# Side-chain swaps in a minibinder against a PTS sugar transporter subunit IIB

The starting design was an 86-residue minibinder with three helices, set against subunit IIB of a PTS sugar transporter from Bacillota. All structures and binding outcomes here came from computed models of the two proteins together, and none was measured.

Target sequence: MEIGLIRVDSRLIHGQVITKWLNYSKANVIVVVDDELSKDSFMSEIYTASAPNGIVVEILSIDDFMKNTVTHKYSNKRLLILLKNIETVYELYLRQFKMKHIQLGGLPSGVGKKAIYKAIYLNEEEINKLRDIANSGVYIDMQVIPEDTKSDLMKMIK

Starting binder sequence: STELEEIDKFFDALVNGESLGGLSEEEMYERAAKHARKLFKKQKKGDPKMSEEEVKKRVKNAMIRIGKDVGLTEKQAQKVVARIFQ

This is the structural model for those sequences.
């Protein structure tokens, strides 16, 4: 199993930029890890049917994704892993999924959230979770589109 | 582009107070309704035994989720989707 990119993006696969990130990461499988979406067969079918041409999309619970990482399911596969929110990537971290790099994409504004970089908004709880992940040695950057300058999260939040 | 991408564009433009390609707000809603009908037809074709009411409910819920993913609250997304299905 090879990880092409781990991206946190509230729009998952229905955002306009995902084809660009698929090409940039050279991934051949998109894996969406989302407990709620994985239990919704209708929404999962819609997302899968909307996949870029020739790309396999899998929509998995956290438990099923973690099981697949210890099997041979992704042998000779390069994954684009899509996560909806910081809570999900933090759960993977707590389960000791090995990550070297996490990219933050579009995360919308909301109550208690502040703009960190471009269209990326975080509240204090999310910032603390990301700080824990970064302090373990994971590099976290922010980039909405591949043409954007990368911004190091830890430099932006101190 | 897919129906999901077009619906995402609609919600994104709406949240940002922007026009989609110079369309009026009314024209943007008409376009979103066209994409919703395409989703409906695809899902009904994929499960012909499901009632039209159930397929419509599921399409509405999918669009509400897309609106929330873009940044709308549940209530905001419900209002927008209700107007699309008028």
């Amino acid at each position: 199993m090879e990880i092409g990119l781990i991206r946190v993006d509230s729009r998952l696969i229905h955002g306009q930029v995902i084809t660009k990130w698929l090409n940039y990461s050279k991934a051949n499988v998109i894996v969406v890890v989302d407990d709620e979406l994985s239990k919704d067969s209708f929404m999962s079918e819609i997302y899968t049917a909307s996949a870029p041409n020739g790309i396999v999309v899998e929509i998995l619970s956290i438990d099923d994704f973690m099981k697949n990482t210890v099997t041979h399911k992704y042998s000779n596969k390069r994954l684009l892993i899509l996560l909806k929110n910081i809570e999900t990537v933090y759960e993977l971290y707590l389960r000791q999924f090995k990550m070297k790099h996490i990219q933050l994409g579009g995360l919308p504004s909301g109550v208690g959230k502040k703009a960190i970089y471009k269209a990326i908004y975080l509240n204090e709880e999310e910032i603390n979770k990301l700080r824990d992940i970064a302090n373990s040695g994971v590099y976290i950057d922010m980039q909405v589109i591949p043409e954007d300058t990368k911004s190091d999260l830890m430099k932006m939040i101190k | 582009s897919t129906e999901l991408e077009e619906i995402d564009k609609f919600f994104d433009a709406l949240v940002n107070g922007e026009s989609l390609g110079g369309l009026s707000e009314e024209e943007m809603y008409e376009r979103a309704a066209k994409h919703a009908r395409k989703l409906f037809k695809k899902q009904k074709k994929g499960d012909p035994k499901m009632s039209e009411e159930e397929v419509k409910k599921r399409v509405k819920n999918a669009m509400i989720r897309i609106g929330k993913d873009v940044g709308l609250t549940e209530k905001q997304a419900q209002k927008v989707v209700a107007r699309i299905f008028q």

On the binder's first helix, Leu4 lay against the target's His14, Ile46, Tyr47 and Ser50, while Asp8 and Asp12 formed salt bridges with target Arg11. The second helix touched target Phe42 through Gln43. The third ran from the target's Phe42 and Met43 across to its loop bearing Ser10, Arg11 and His14.

Each round made one swap in the current lead, meaning the highest-ranked design up to that point.

## Round 1: phenylalanine in place of Asp47

Phenylalanine in place of Asp47, in a binder loop, greatly improved predicted binding. The aspartate had made no lasting contact, whereas the ring rested on target Phe42 and Glu45. The binder's Met50 and Val55 also closed onto Phe42, and its Gln43 hydrogen-bonded to that residue's backbone. A hydrophobic cluster around the target's ring probably explained the gain, and the swap was kept.

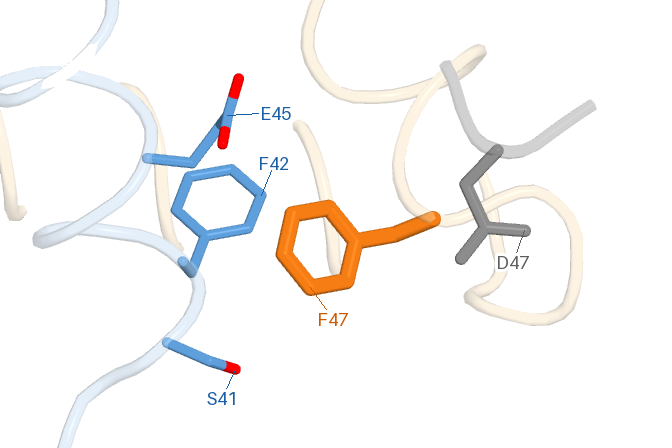
Phenylalanine (orange) in place of Asp47 (gray), with target Ser41, Phe42 and Glu45 in blue. Here and below, any dashes link polar atoms that lie close in one sampled model; the text goes by what most predictions agree on, which may be fewer bonds.

## Round 2: glycine in place of Arg65

With glycine in place of Arg65 on the third helix, the design ranked far lower and was dropped. Arginine had formed a salt bridge with target Asp34 and leaned on target Leu37 and Met43. Glycine kept none of this, and its flexibility may also have loosened the helix.

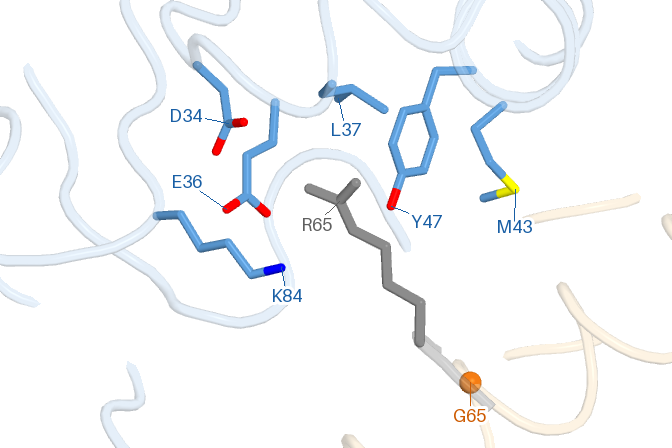
Glycine in place of Arg65, with target Asp34, Glu36, Leu37, Met43, Tyr47 and Lys84.

## Round 3: aspartate in place of Ile66

Aspartate in place of Ile66, also on the third helix, made the modelled interaction much weaker, so isoleucine stayed. Packing against target His14 gave way to a hydrogen bond, and binder Asp8 lost its salt bridge to target Arg11. The new bond probably could not repay the cost of putting a charge in a packed position.

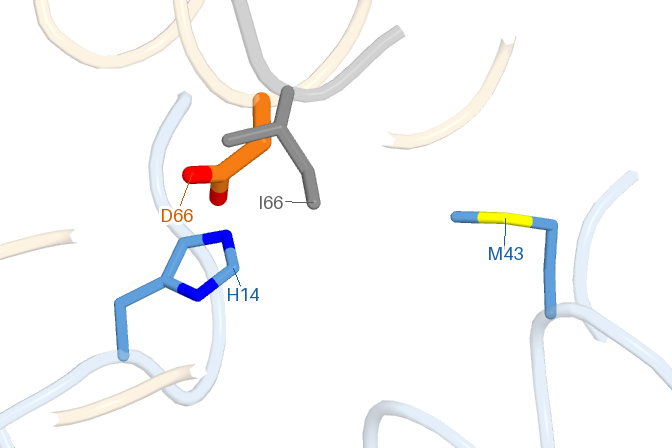
Aspartate in place of Ile66, with target His14 and Met43.

## Round 4: serine in place of Asp69

Serine in place of Asp69, further along that helix, reduced predicted binding and was not kept. The backbone hydrogen bond to target Ser10 survived, and serine touched target Arg11, but the hydrogen bonds to target His14 and Tyr47 disappeared. Binder Leu4 and Asp8 also lost His14, suggesting that the aspartate had helped organize this region.

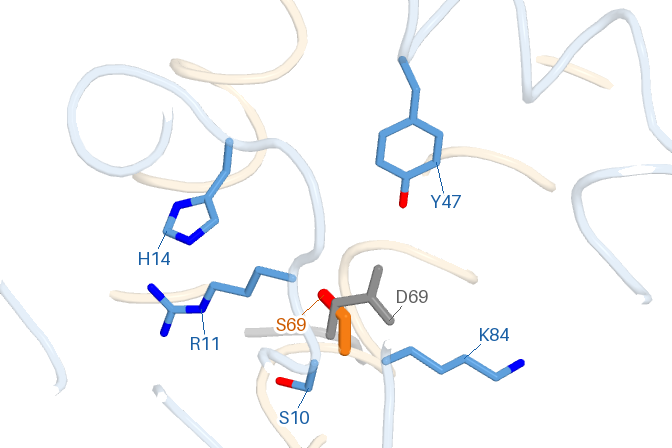
Serine in place of Asp69, with target Ser10, Arg11, His14, Tyr47 and Lys84.

## Round 5: lysine in place of Arg58

Lysine in place of Arg58, early in the third helix, ranked higher and joined Phe47 in the current lead. Both side chains are long and positive, and both lay against target Phe42, so the contacts did not explain the improvement.

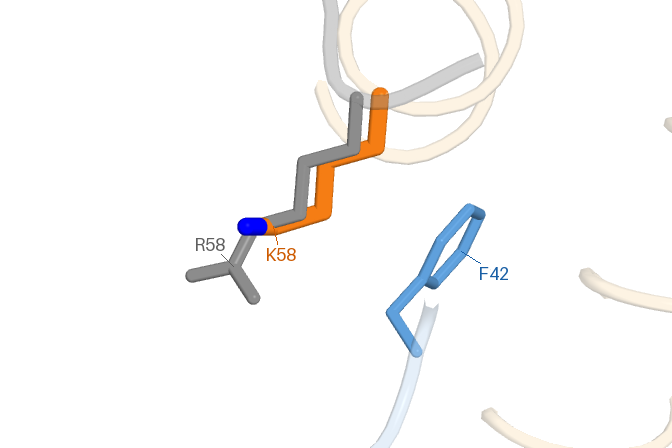
Lysine in place of Arg58, with target Phe42.

## Round 6: phenylalanine in place of Asp8

Phenylalanine in place of Asp8, on the first helix, left predicted binding about the same. The ring rested on target Arg11 and His14, giving up aspartate's salt bridge to Arg11 and its hydrogen bonds to target His14 and Gln16. Binder Leu4 and Ile66 also came away from His14. The ring's packing may have offset these losses, and the lead kept Asp8.

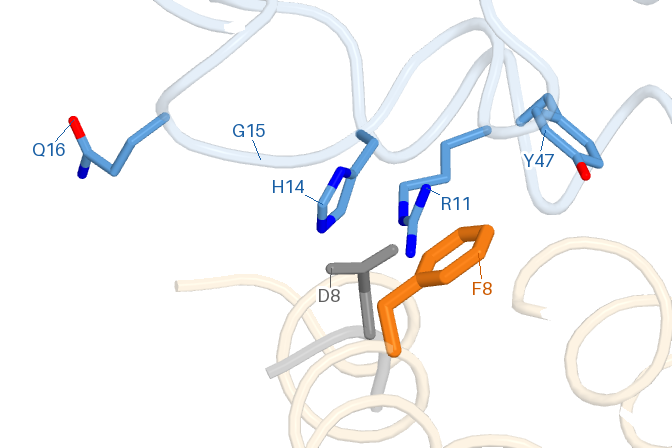
Phenylalanine in place of Asp8, with target Arg11, His14, Gly15, Gln16 and Tyr47.

## Round 7: lysine in place of Asp69

By the model, lysine in place of Asp69 made the design far less likely to bind, and it was discarded. Besides its hydrogen bonds, the aspartate had formed a salt bridge with target Lys84. The variant could not be placed reliably on the target, so repulsion between the lysines was only a plausible explanation.

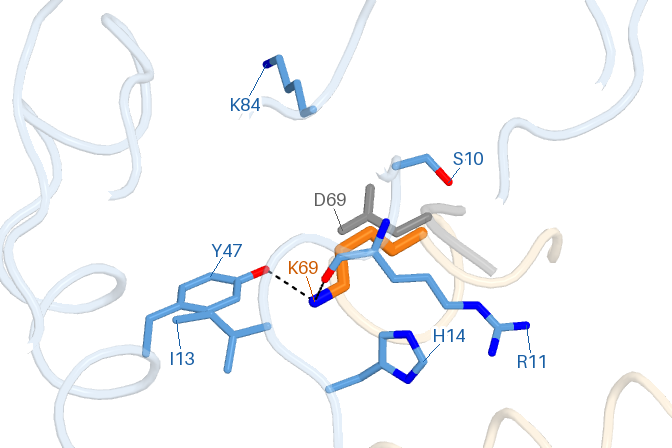
Lysine in place of Asp69, with target Ser10, Arg11, Ile13, His14, Tyr47 and Lys84.

## Round 8: phenylalanine in place of Lys9

With phenylalanine in place of Lys9 on the first helix, the ranking hardly moved, and lysine remained. Either side chain lay against target Gln16, a contact that apparently did not need a charge.

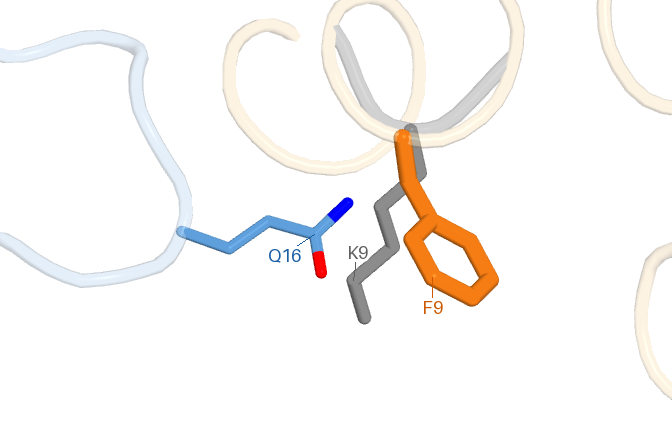
Phenylalanine in place of Lys9, with target Gln16.

## Round 9: arginine in place of Phe47

Arginine in place of Phe47 weakened the modelled interaction, so the loop kept its ring. Arginine still touched target Phe42 and added a salt bridge to target Glu45, but it lost target Ser41, while binder Met50 and the Gln43 hydrogen bond both let go of Phe42. An ion pair seemed a poor substitute for the aromatic cluster.

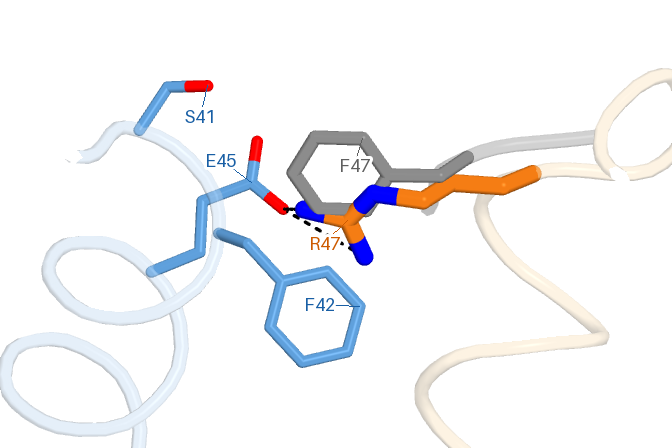
Arginine in place of Phe47, with target Ser41, Phe42 and Glu45.

## Round 10: glutamine in place of Ile66

Glutamine in place of Ile66 sharply reduced predicted binding and was set aside. Unlike isoleucine, which had lain on target His14, it found no stable partner. Packing also failed elsewhere, including binder Leu39 on target Ile46 and binder Arg65 on target Met43. Together with the aspartate result, this suggested that even uncharged polar groups fit poorly here.

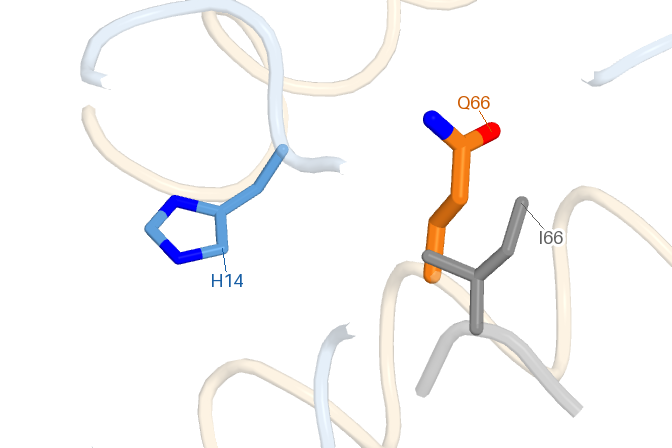
Glutamine in place of Ile66, with target His14.

## Round 11: isoleucine in place of Leu4

Isoleucine in place of Leu4, near the start of the first helix, ranked lower, and leucine was retained. The new side chain still met target His14 and Ile46 but no longer reached target Tyr47 or Ser50. Isoleucine branches closer to the backbone, so shape probably mattered as well as hydrophobicity.

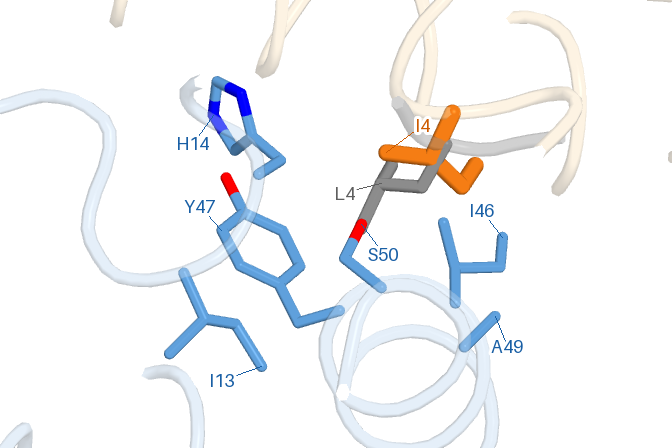
Isoleucine in place of Leu4, with target Ile13, His14, Ile46, Tyr47, Ala49 and Ser50.

## Round 12: threonine in place of Phe47

Threonine in place of Phe47 gave a far weaker modelled interaction and was rejected. Where the ring had covered target Ser41, Phe42 and Glu45, threonine held nothing consistently, and binder Gln43 lost its hydrogen bond to the Phe42 backbone. The side chain was probably too short to span the gap.

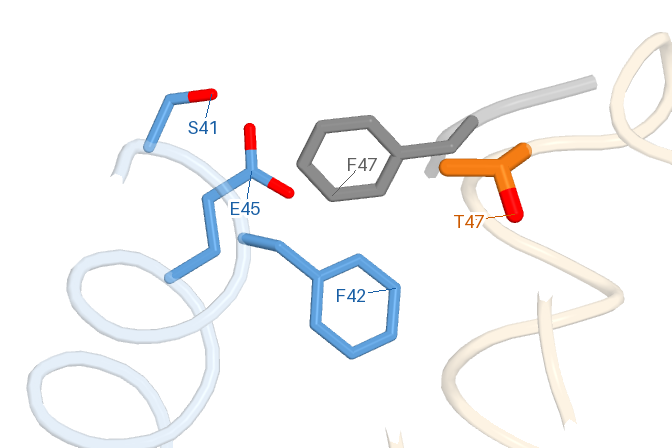
Threonine in place of Phe47, with target Ser41, Phe42 and Glu45.

## Round 13: isoleucine in place of Val70

Isoleucine in place of Val70, on the third helix, left predicted binding essentially unchanged. It preserved valine's contact with target Arg11 and also reached target His14. The added contact brought no evident benefit, and valine stayed.

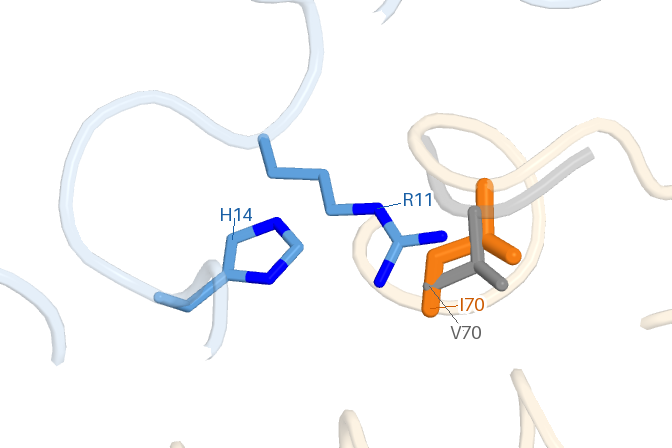
Isoleucine in place of Val70, with target Arg11 and His14.

## Round 14: glutamate in place of Phe47

With glutamate in place of Phe47, the model judged binding much less likely, and the lead stood. No trustworthy arrangement of the complex emerged. Removing the ring from target Phe42 while bringing a negative charge near target Glu45 was a likely cause.

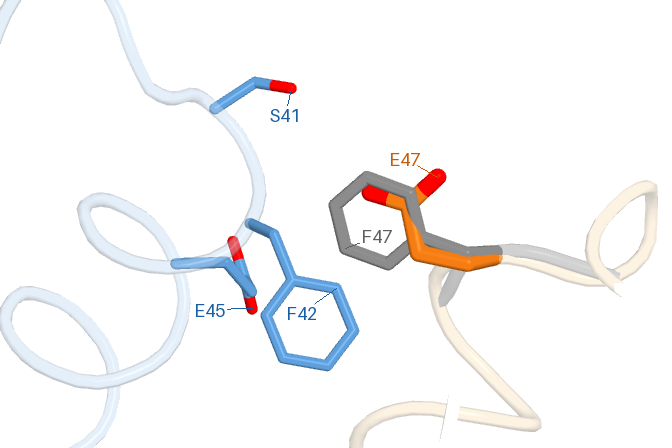
Glutamate in place of Phe47, overlaid on the current lead's pose, with target Ser41, Phe42 and Glu45.

## Round 15: aspartate in place of Arg65

Aspartate in place of Arg65 ranked far lower and was not carried forward. In this lead arginine lay along target Met43, whereas aspartate made no persistent contact, and binder Asp69 lost its hydrogen bond to target Tyr47. Like glycine, aspartate probably lacked the reach, and nearby acidic target residues may also have repelled it.

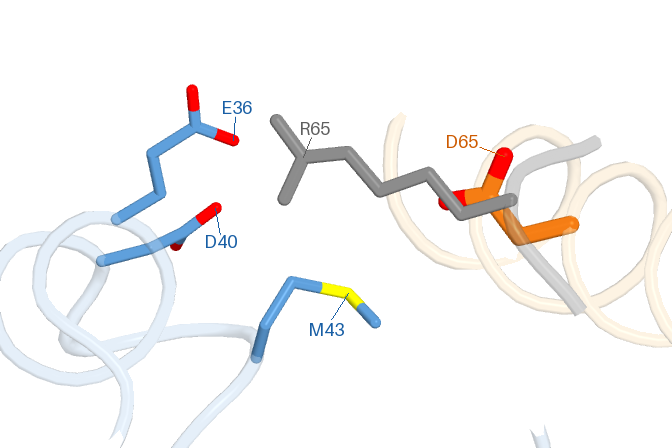
Aspartate in place of Arg65, with target Glu36, Asp40 and Met43.

## Round 16: serine in place of Asp69, alongside Lys58

Serine in place of Asp69, now in the lead carrying Lys58, again reduced predicted binding, so aspartate remained. Serine held only the backbone hydrogen bond to target Ser10. It appeared to lack both the length to bond with target His14 and Tyr47 and the charge to pair with target Lys84.

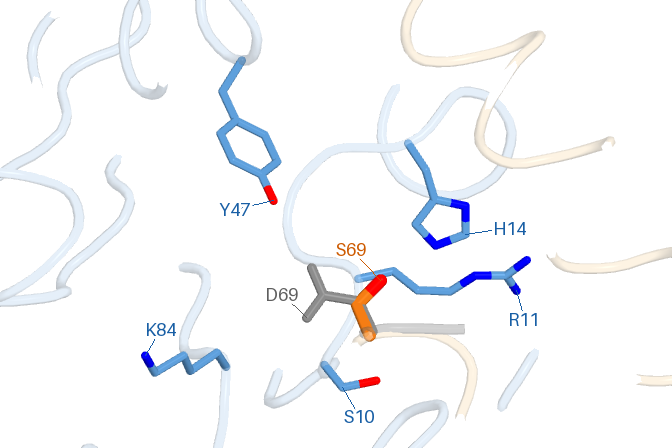
Serine in place of Asp69, with target Ser10, Arg11, His14, Tyr47 and Lys84.

## Round 17: glutamate in place of Val70

Glutamate in place of Val70 made the modelled interaction weaker and was dropped. It kept valine's packing on target Arg11 and added a salt bridge, but binder Asp8 lost its own bridge to that arginine, and binder Ile66 shifted from target His14 to Met43. The new acid may simply have competed for a partner already taken.

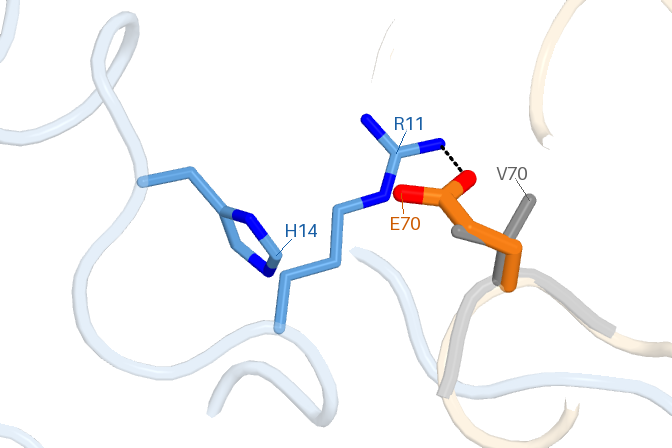
Glutamate in place of Val70, with target Arg11 and His14.

## Round 18: glutamine in place of Asp8

Glutamine in place of Asp8 improved predicted binding and entered the lead. It traded aspartate's links to target Arg11, His14 and Gln16 for hydrogen bonds to the backbone of target Ile13 and Gly15. Binder Leu4 gained Ile13 and binder Glu5 settled against Gly15 and Gln16, although other contacts with His14 were lost. The longer, neutral amide can donate as well as accept hydrogen bonds, which probably suited the backbone of this target loop.

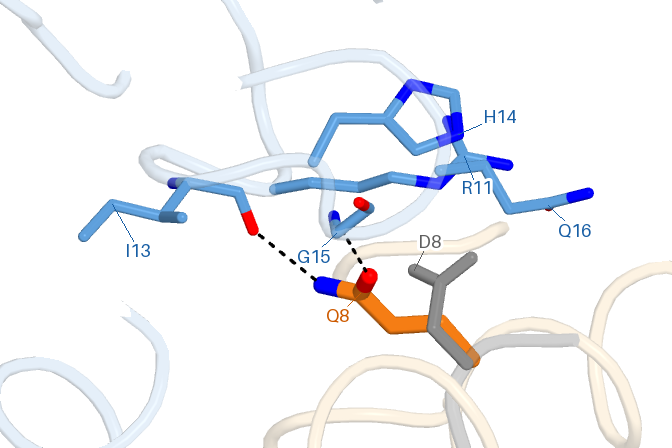
Glutamine in place of Asp8, with target Arg11, Ile13, His14, Gly15 and Gln16.

## The resulting design

The best design overall carried glutamine in place of Asp8, phenylalanine in place of Asp47 and lysine in place of Arg58. It ranked far above the start, and its interface was predicted with confidence.

Final binder sequence: STELEEIQKFFDALVNGESLGGLSEEEMYERAAKHARKLFKKQKKGFPKMSEEEVKKKVKNAMIRIGKDVGLTEKQAQKVVARIFQ

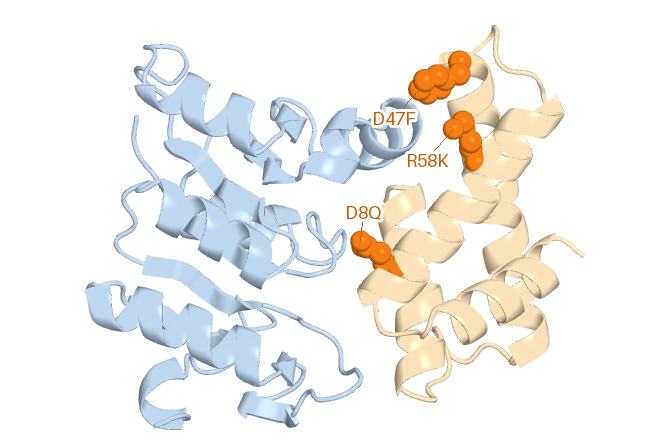
The whole final complex, with the target in pale blue, the binder in pale orange and the swapped side chains Gln8, Phe47 and Lys58 as orange spheres.

## What this target wants from a binder

Along the target helix bearing Phe42, Met43 and Ile46, the predictions favored close packing. That meant an aromatic ring at binder position 47, leucine over isoleucine at 4, lysine over arginine at 58 and the long arginine side chain at 65, with a hydrophobic residue next to it at 66.

At the target loop from Ser10 to Gln16, they favored well-placed polar groups: glutamine at binder position 8 to bond with the backbone, and aspartate at 69 to sit on Ser10 and pair with target Lys84. Binder position 9 tolerated phenylalanine, and 70 accepted either valine or isoleucine.

The models disfavored small or charged residues at binder position 47, short ones at 65, polar ones at 66, serine or lysine at 69 and glutamate at 70. A new salt bridge or hydrogen bond was not by itself a sign of better predicted binding, and had to be weighed against the contacts it displaced.